How does a binder grip a site that is partly greasy, partly polar and edged with negative charge? The target, a bacterial DUF6883 domain-containing protein, poses this problem. A helical stretch mixes tryptophan, alanine and leucine with polar side chains, and a neighboring loop carries glutamates. Burying nonpolar surface generally pays, but polar groups stripped of water need new partners.

The target sequence, possibly one domain of the protein: MPNASEAEVPEAKIVRYLLNPNHRSGKSKAQFFLRHGFRSEEWAKLATALLQHASENEVTRREPTPLGERFVIDGLIALADGSTAMLRVVWFIETGETIARLATAYPVRSKRTTQ

The starting binder, a nanobody: EVQLVESGGGLVQAGGSLRLSCAASGSSYIIFLSRWYRQAPGKQRELVASIFLTGSAKYVDSVKGRFTISRDNAENTLYLQMNSLKPEDTAVYYCWDRTVSPSYKYYWGQGTQVTVSS

Folding the sequences together gives this model.
């Protein structure tokens, strides 16, 4: 992902979506992260884990949209309870910008993949 | 605002050791990524080591096995332990922090001189 070290995770994306079990479309994602020890008052722990995940893994898929480009990254992540999961993290770069911002993150099944 | 102050630089003979410190002071920022950079005279500033808030660290090949980056979150202090120093390590060393709260910003230290004599 271009400029992965400059990517950003908005606090609202963590607190109001990924760690919000009452979010209309994000409930199951929130249940996963909360179950594995992430907490809203420590939102920067999840933000940091997602930023590290983006820096350590290659882009699995790039998806153009009318407003920009999505970058899909699949890779292992260390969770707050010490366990490990295969996580799909989606980043978005708006047309005309260079900064990737978090769109979503959720667990996926581990797969053996060829390089 | 966060202020970064490096210390621990100086003159050391080849094969010696130094420990650099970078104290972060000021407001209650959350720092998720810290780095050491260095700049030798007439050269571009180069990355030396990085550490995430999670404790995960990475190094450039030229310092692997000799340098160790660490962070004491309770004291808000970044360290670089430099062992088996070589004349090629002579540079001004800079700490760099990236915050995530209250906003995404970058902060640079003023630099500390490391001189390794043969």
């Amino acid at each position: 992902m271009p400029n992965a070290s400059e990517a950003e995770v908005p606090e609202a994306k963590i607190v109001r979506y990924l760690l919000n079990p009452n979010h209309r479309s994000g409930k199951s994602k929130a249940q996963f992260f909360l179950r594995h020890g992430f907490r809203s008052e420590e939102w920067a722990k999840l933000a940091t884990a997602l930023l590290q995940h983006a820096s350590e893994n290659e882009v699995t898929r790039r998806e153009p949209t009318p407003l920009g480009e999505r970058f899909v990254i699949d890779g292992l992540i260390a969770l707050a309870d010490g366990s490990t999961a295969m996580l799909r993290v989606v980043w978005f770069i708006e047309t005309g910008e260079t900064i990737a911002r978090l769109a979503t993150a959720y667990p996926v099944r581990s797969k053996r993949t060829t390089q | 605002e966060v202020q970064l102050v490096e210390s621990g630089g100086g003159l050391v003979q080849a094969g010696g050791s130094l420990r650099l410190s970078c104290a972060a002071s000021g407001s209650s920022y959350i720092i998720f990524l810290s780095r050491w950079y260095r700049q030798a005279p007439g050269k571009q500033r180069e990355l030396v080591a990085s550490i995430f808030l999670t404790g995960s660290a990475k190094y450039v090949d030229s310092v692997k096995g000799r340098f160790t980056i660490s962070r004491d979150n309770a004291e808000n202090t970044l360290y670089l332990q430099m062992n088996s120093l070589k004349p090629e390590d002579t540079a001004v060393y800079y700490c760099w922090d990236r915050t995530v709260s209250p906003s995404y910003k970058y902060y640079w230290g003023q630099g500390t001189q490391v001189t390794v004599s043969s």

All structures and binding changes here are computed rather than measured, reflecting how a structure prediction model judges each variant's interface. Numbering runs sequentially along each chain and follows no antibody scheme.

In the starting model, the binder's CDR1 loop sets I30 against target A44, and F32 against target T48 and L51. CDR2 meets the same helix through F52, L53, T54 and S56. CDR3 places V100 on target W43 and reaches the acidic loop with R98 and Y104. Each round makes substitutions in the reference, the best binder so far, which at first is this starting design.

In round 1, what does Y104T do in CDR3?

Result: Predicted affinity falls. The tyrosine lies against target E8 and V9 and hydrogen bonds to the V9 backbone. Threonine also has a hydroxyl but is probably too short to do the same work. The variant cannot be placed reliably on the target, so the explanation, as in all such cases, is inferred from the old contacts.

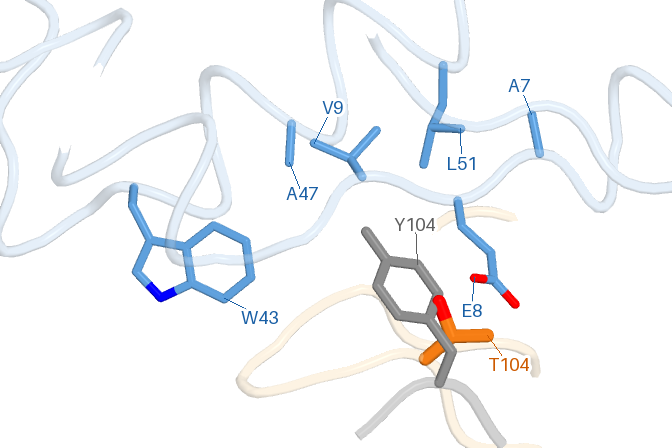
Y104T near target A7, E8, V9, W43, A47 and L51, with the old side chain gray, the new one orange and target residues blue. The close-ups each come from a single predicted structure, whose polar contacts are dashed; the text follows the consensus of the predictions, so the two can differ.

Round 2 removes a CDR2 side chain with F52G. How does the complex respond?

Result: The substitution is disfavored by the calculation, and the binder's position becomes uncertain. F52 rests on target Q52, and glycine presumably leaves that part of the helix uncovered.

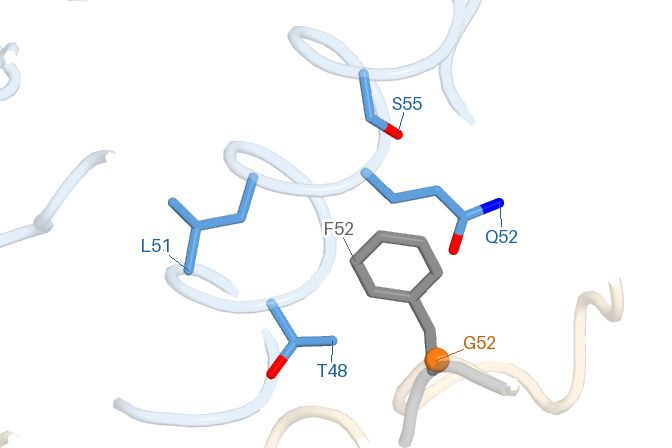
F52G, laid onto the reference pose, with target T48, L51, Q52 and S55.

What happens when round 3 brings a charge into CDR2 with T54E?

Result: The variant ranks worse. Binder T54 hydrogen bonds to target Q52, whereas no dependable arrangement emerges for glutamate. A longer, charged side chain may fit poorly so close to the helix.

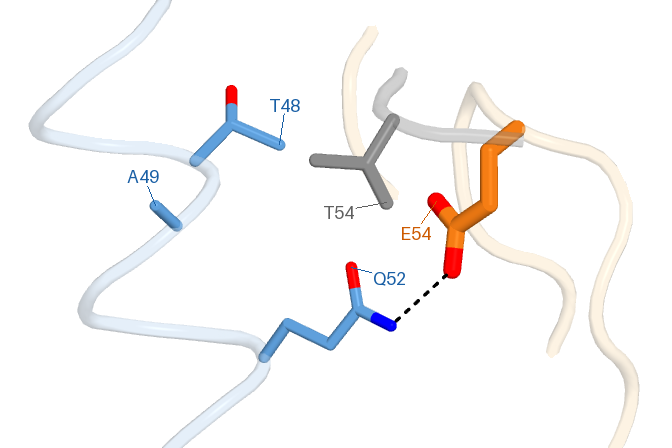
T54E beside target T48, A49 and Q52.

Round 4 combines Y104P and Y106G. How does CDR3 fare with proline and glycine?

Result: The pair is predicted to destabilize the complex, leaving no clear binding mode. Y104 holds target E8 and V9, while Y106 only grazes target E6. Lost ring contacts or an altered loop shape could be responsible, and the two substitutions cannot be separated.

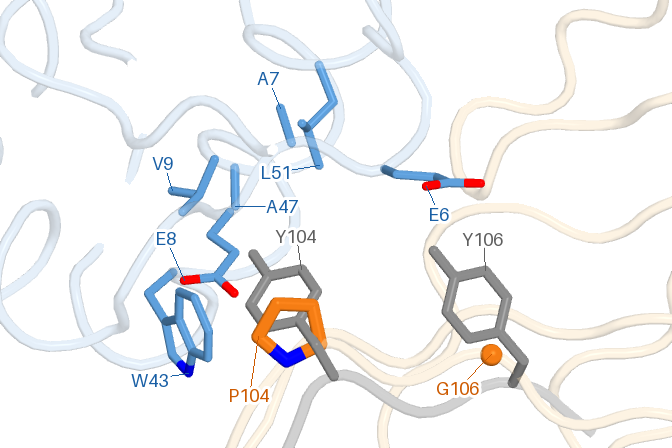
Y104P and Y106G with target E6 through V9, W43, A47 and L51.

And what of Y106P alone, in round 5?

Result: Predicted affinity drops, and the model cannot settle the binder in place. The tyrosine's faint contact with target E6 hardly explains this. Proline may restrict the backbone in a way that disturbs the rest of CDR3.

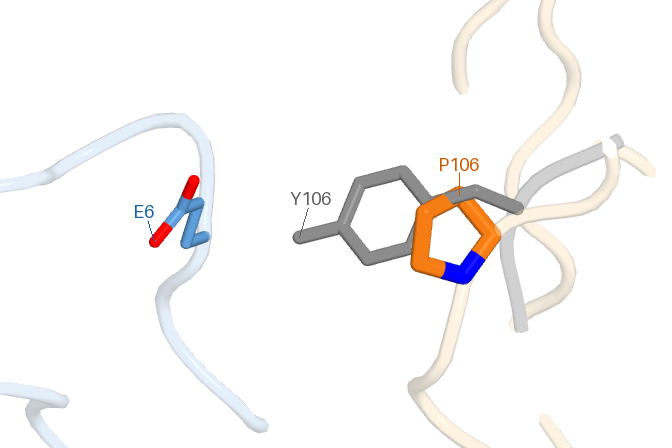
Y106P next to target E6.

Round 6 exchanges a methyl group for a hydroxyl through V100T. Which does the site prefer?

Result: The calculation disfavors threonine. Binder V100 leans on target W43, and the variant has no trustworthy placement. Because the two side chains are nearly the same shape, the likely lesson is that this spot needs nonpolar surface.

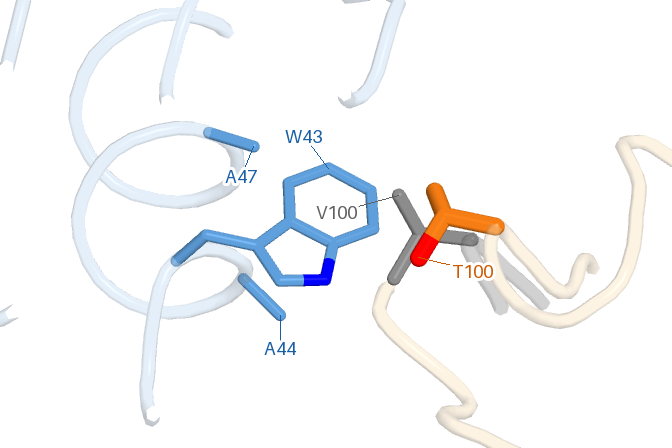
V100T facing target W43, A44 and A47.

In round 7, how do two hydrophobic substitutions, R98V and Y104M, affect the design?

Result: It ranks worse, with its geometry unresolved. Binder R98 hydrogen bonds to the backbone of target S5, E6 and A7 and forms a salt bridge with E8, none of which a valine side chain can do. The Y104 ring disappears too, so neither change takes the blame alone.

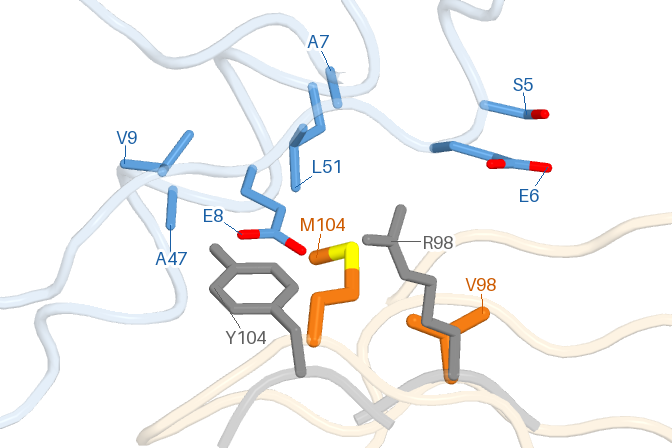
R98V and Y104M, laid onto the reference pose, with target S5 through V9, A47 and L51.

Round 8 turns to CDR1 with F32V. What does a smaller hydrophobic residue do here?

Result: Predicted affinity rises, and this variant becomes the reference. Phenylalanine presses on target T48 and L51, which valine merely brushes, but binder F52 now gains contact with L51. The smaller residue may leave room for CDR2 to settle onto the helix.

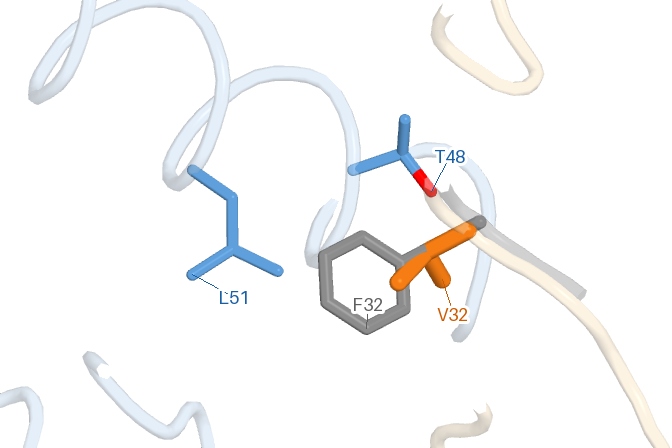
F32V opposite target T48 and L51.

What follows in round 9 from pairing R35I in CDR1 with Y104G?

Result: The combination is disfavored by the calculation and yields no convincing complex. Binder R35 only skims target S5, whereas Y104 engages target E8 and V9. Round 1 makes the missing tyrosine a plausible cause, though R35I is not tested alone.

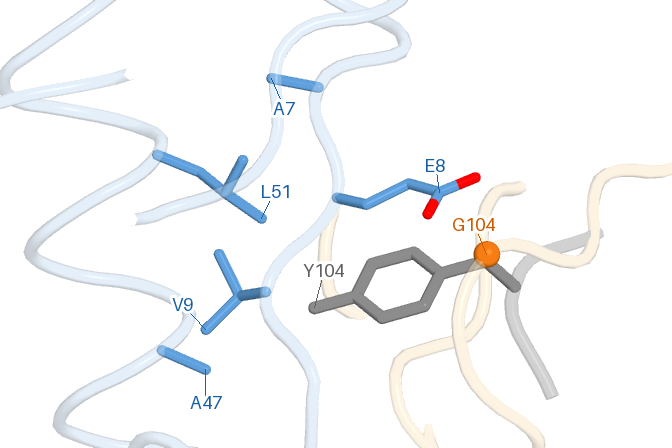
Y104G with target A7, E8, V9, A47 and L51.

Round 10 swaps one ring for another with F52H. Does the kind of ring matter?

Result: Predicted affinity falls sharply. In the reference, F52 covers target T48, L51, Q52 and S55, while the histidine variant cannot be positioned with confidence. A smaller, more polar ring is probably a poor cover for this patch.

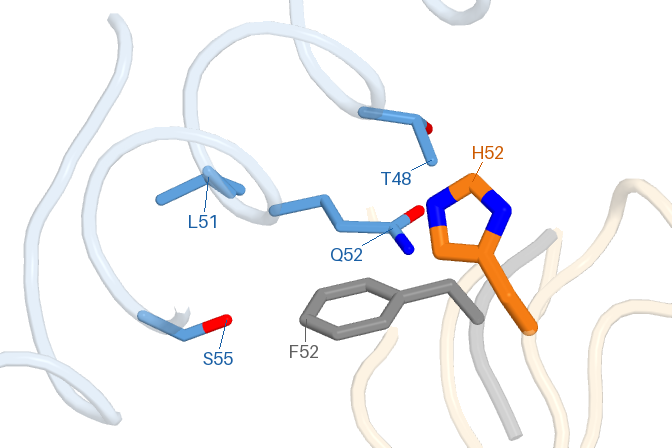
F52H against target T48, L51, Q52 and S55.

Round 11 adds a single carbon through V100I. Which way does the ranking move?

Result: The variant ranks better and becomes the reference, carrying V32 and I100. Both side chains rest on target W43, so the contacts alone do not explain the gain. Isoleucine may bury a little more nonpolar surface, consistent with round 6.

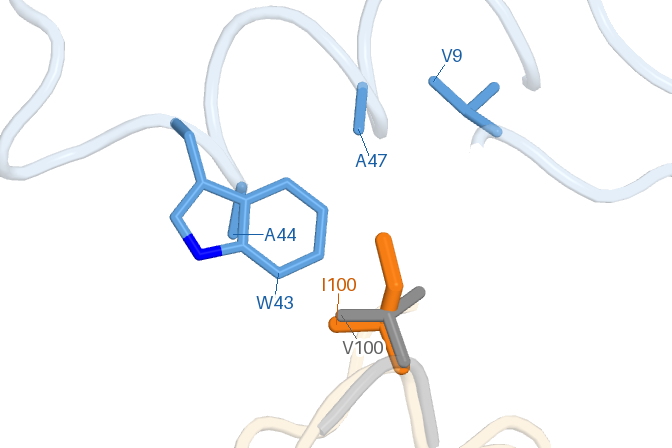
V100I among target V9, W43, A44 and A47.

In round 12, T54V replaces a hydroxyl with a methyl. What is the effect?

Result: The change is predicted to destabilize the complex. Threonine sits on target T48 and hydrogen bonds to Q52, but valine scarcely meets either. Binder S56 also loses its hydrogen bond to Q52, suggesting that the T54 hydroxyl helps organize a small polar network.

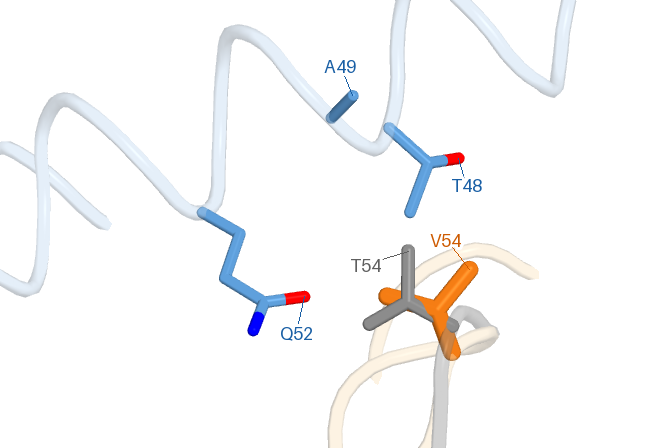
T54V near target T48, A49 and Q52.

How does leucine compare with phenylalanine when round 13 makes F52L?

Result: It ranks far worse. Leucine keeps contact with target T48 and Q52 but gives up L51 and S55, and a new contact between binder L53 and target A44 does not compensate. Hydrophobicity alone seems insufficient at position 52, where breadth apparently matters too.

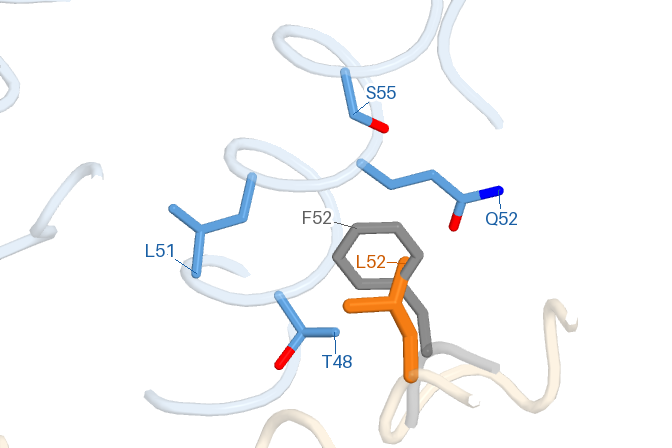
F52L with target T48, L51, Q52 and S55.

Round 14 couples S56Q with the reversion I100V. What do they do together?

Result: The calculation strongly disfavors them and finds no reliable pose. Binder S56 hydrogen bonds to target Q52 and E56, a geometry glutamine may not reproduce. I100V also surrenders the gain of round 11 beside target W43, so the loss cannot all be assigned to S56Q.

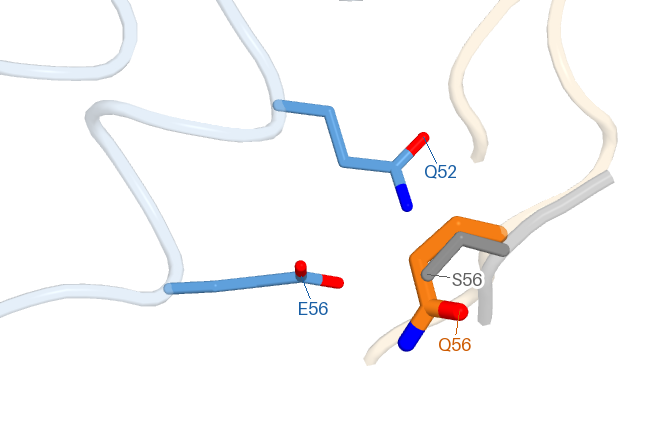
S56Q beside target Q52 and E56.

What about F52T with R98I, the substitutions of round 15?

Result: Predicted affinity falls steeply, and the binder's placement is in doubt. The variant lacks both the ring that covers the target helix and the arginine that bonds to the target's loop backbone. Either loss could contribute.

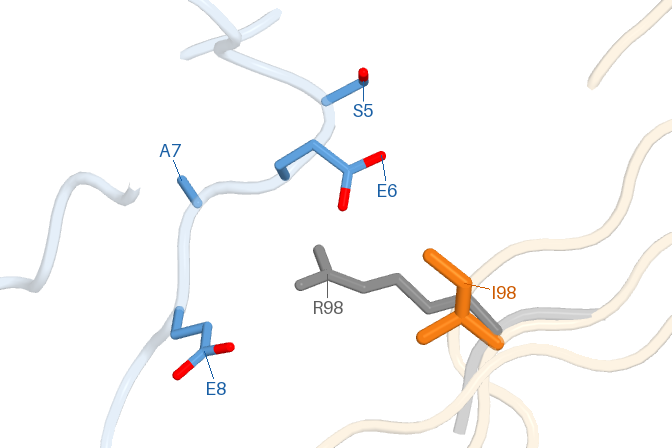
R98I, laid onto the reference pose, with target S5, E6, A7 and E8.

Round 16 enlarges two CDR2 residues through F52W and S56Y. How does the helix take the extra bulk?

Result: The pair is predicted to stabilize the complex, and both enter the reference. W52 covers target T48, L51, Q52 and S55, as phenylalanine does. Y56 lacks serine's hydrogen bond to target Q52 but keeps one to E56 and lies against both residues. Broader aromatic surfaces may fit the helix more fully, although their separate contributions are unknown.

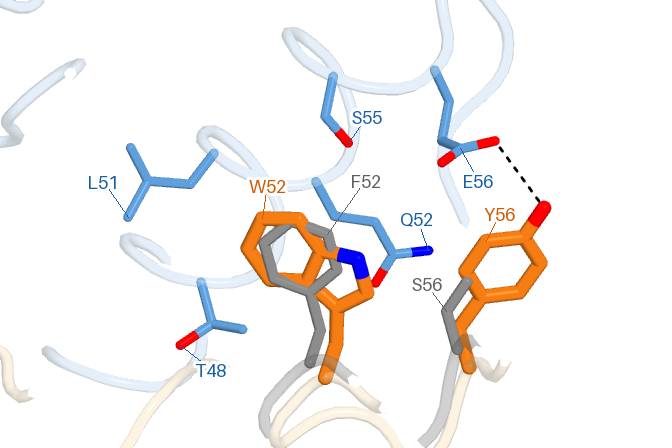
F52W and S56Y along target T48, L51, Q52, S55 and E56.

In round 17, what comes of L53P, next to the binder's new tryptophan?

Result: The design ranks much worse. Proline still touches target T48, as leucine does, but binder W52 loses its packing with target T48 and L51, and binder T54 with T48. Proline probably reshapes CDR2, preserving its own contact at its neighbors' expense.

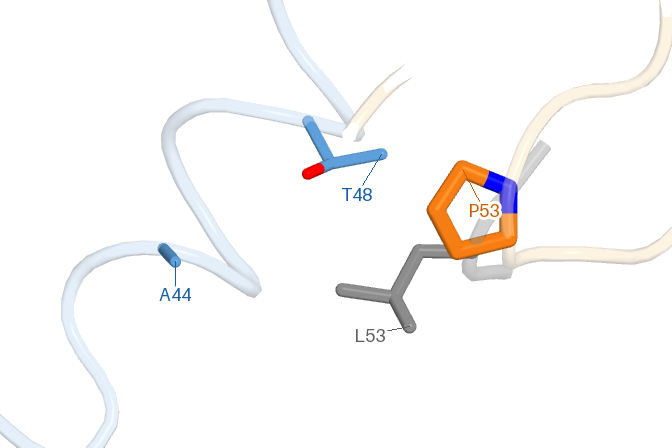
L53P near target A44 and T48.

Round 18 joins Y29F to the reversion V32F in CDR1. How do they fare in this background?

Result: They are favored by the calculation and carried forward. Binder residue 29 makes no lasting target contact in either form, while F32 reaches target L51 as well as T48. Binder L53 gains contact with target K45, and binder T54 with target A49. Binder R98 trades its packing on target E6 and its bonds to the E6 and A7 backbone for a salt bridge with E6. Given round 8, the best size at position 32 may depend on its neighbors, but Y29F could also account for the gain.

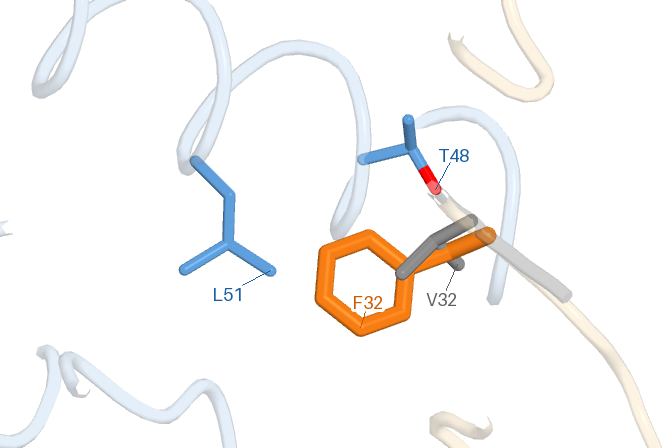
V32F facing target T48 and L51.

The round 18 design is the best overall and ranks far better than the start, with a confidently predicted interface. Its net substitutions are Y29F, F52W, S56Y and V100I.

Its sequence: EVQLVESGGGLVQAGGSLRLSCAASGSSFIIFLSRWYRQAPGKQRELVASIWLTGYAKYVDSVKGRFTISRDNAENTLYLQMNSLKPEDTAVYYCWDRTISPSYKYYWGQGTQVTVSS

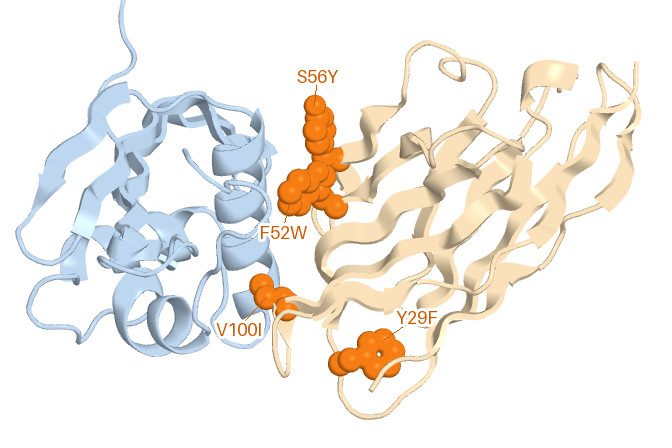
The whole final complex, with the target pale blue, the binder pale orange and the side chains that differ from the start as orange spheres.

What, then, does this target want from a binder? Along its helix, the predictions favor a broad aromatic residue at binder position 52, spanning target T48, L51, Q52 and S55, with tryptophan doing best in the company of Y56. They favor a small hydrogen bonding threonine at 54 for target Q52, and a nonpolar isoleucine at 100 for target W43. Position 32 accommodates valine or phenylalanine, depending on context.

At the acidic edges, the favored design keeps Y104 on target E8 and V9, and R98 paired with the loop's backbone and a glutamate. In the final model, binder Y106 also hydrogen bonds to target E6, and binder K58 forms a salt bridge with target E56.

The predictions argue against smaller side chains at binder position 52, glutamate or valine at 54, a polar threonine at 100, replacing Y104, and proline at 53 or 106. They favor covering the helix broadly while preserving the loop shapes that give the target's polar groups their partners.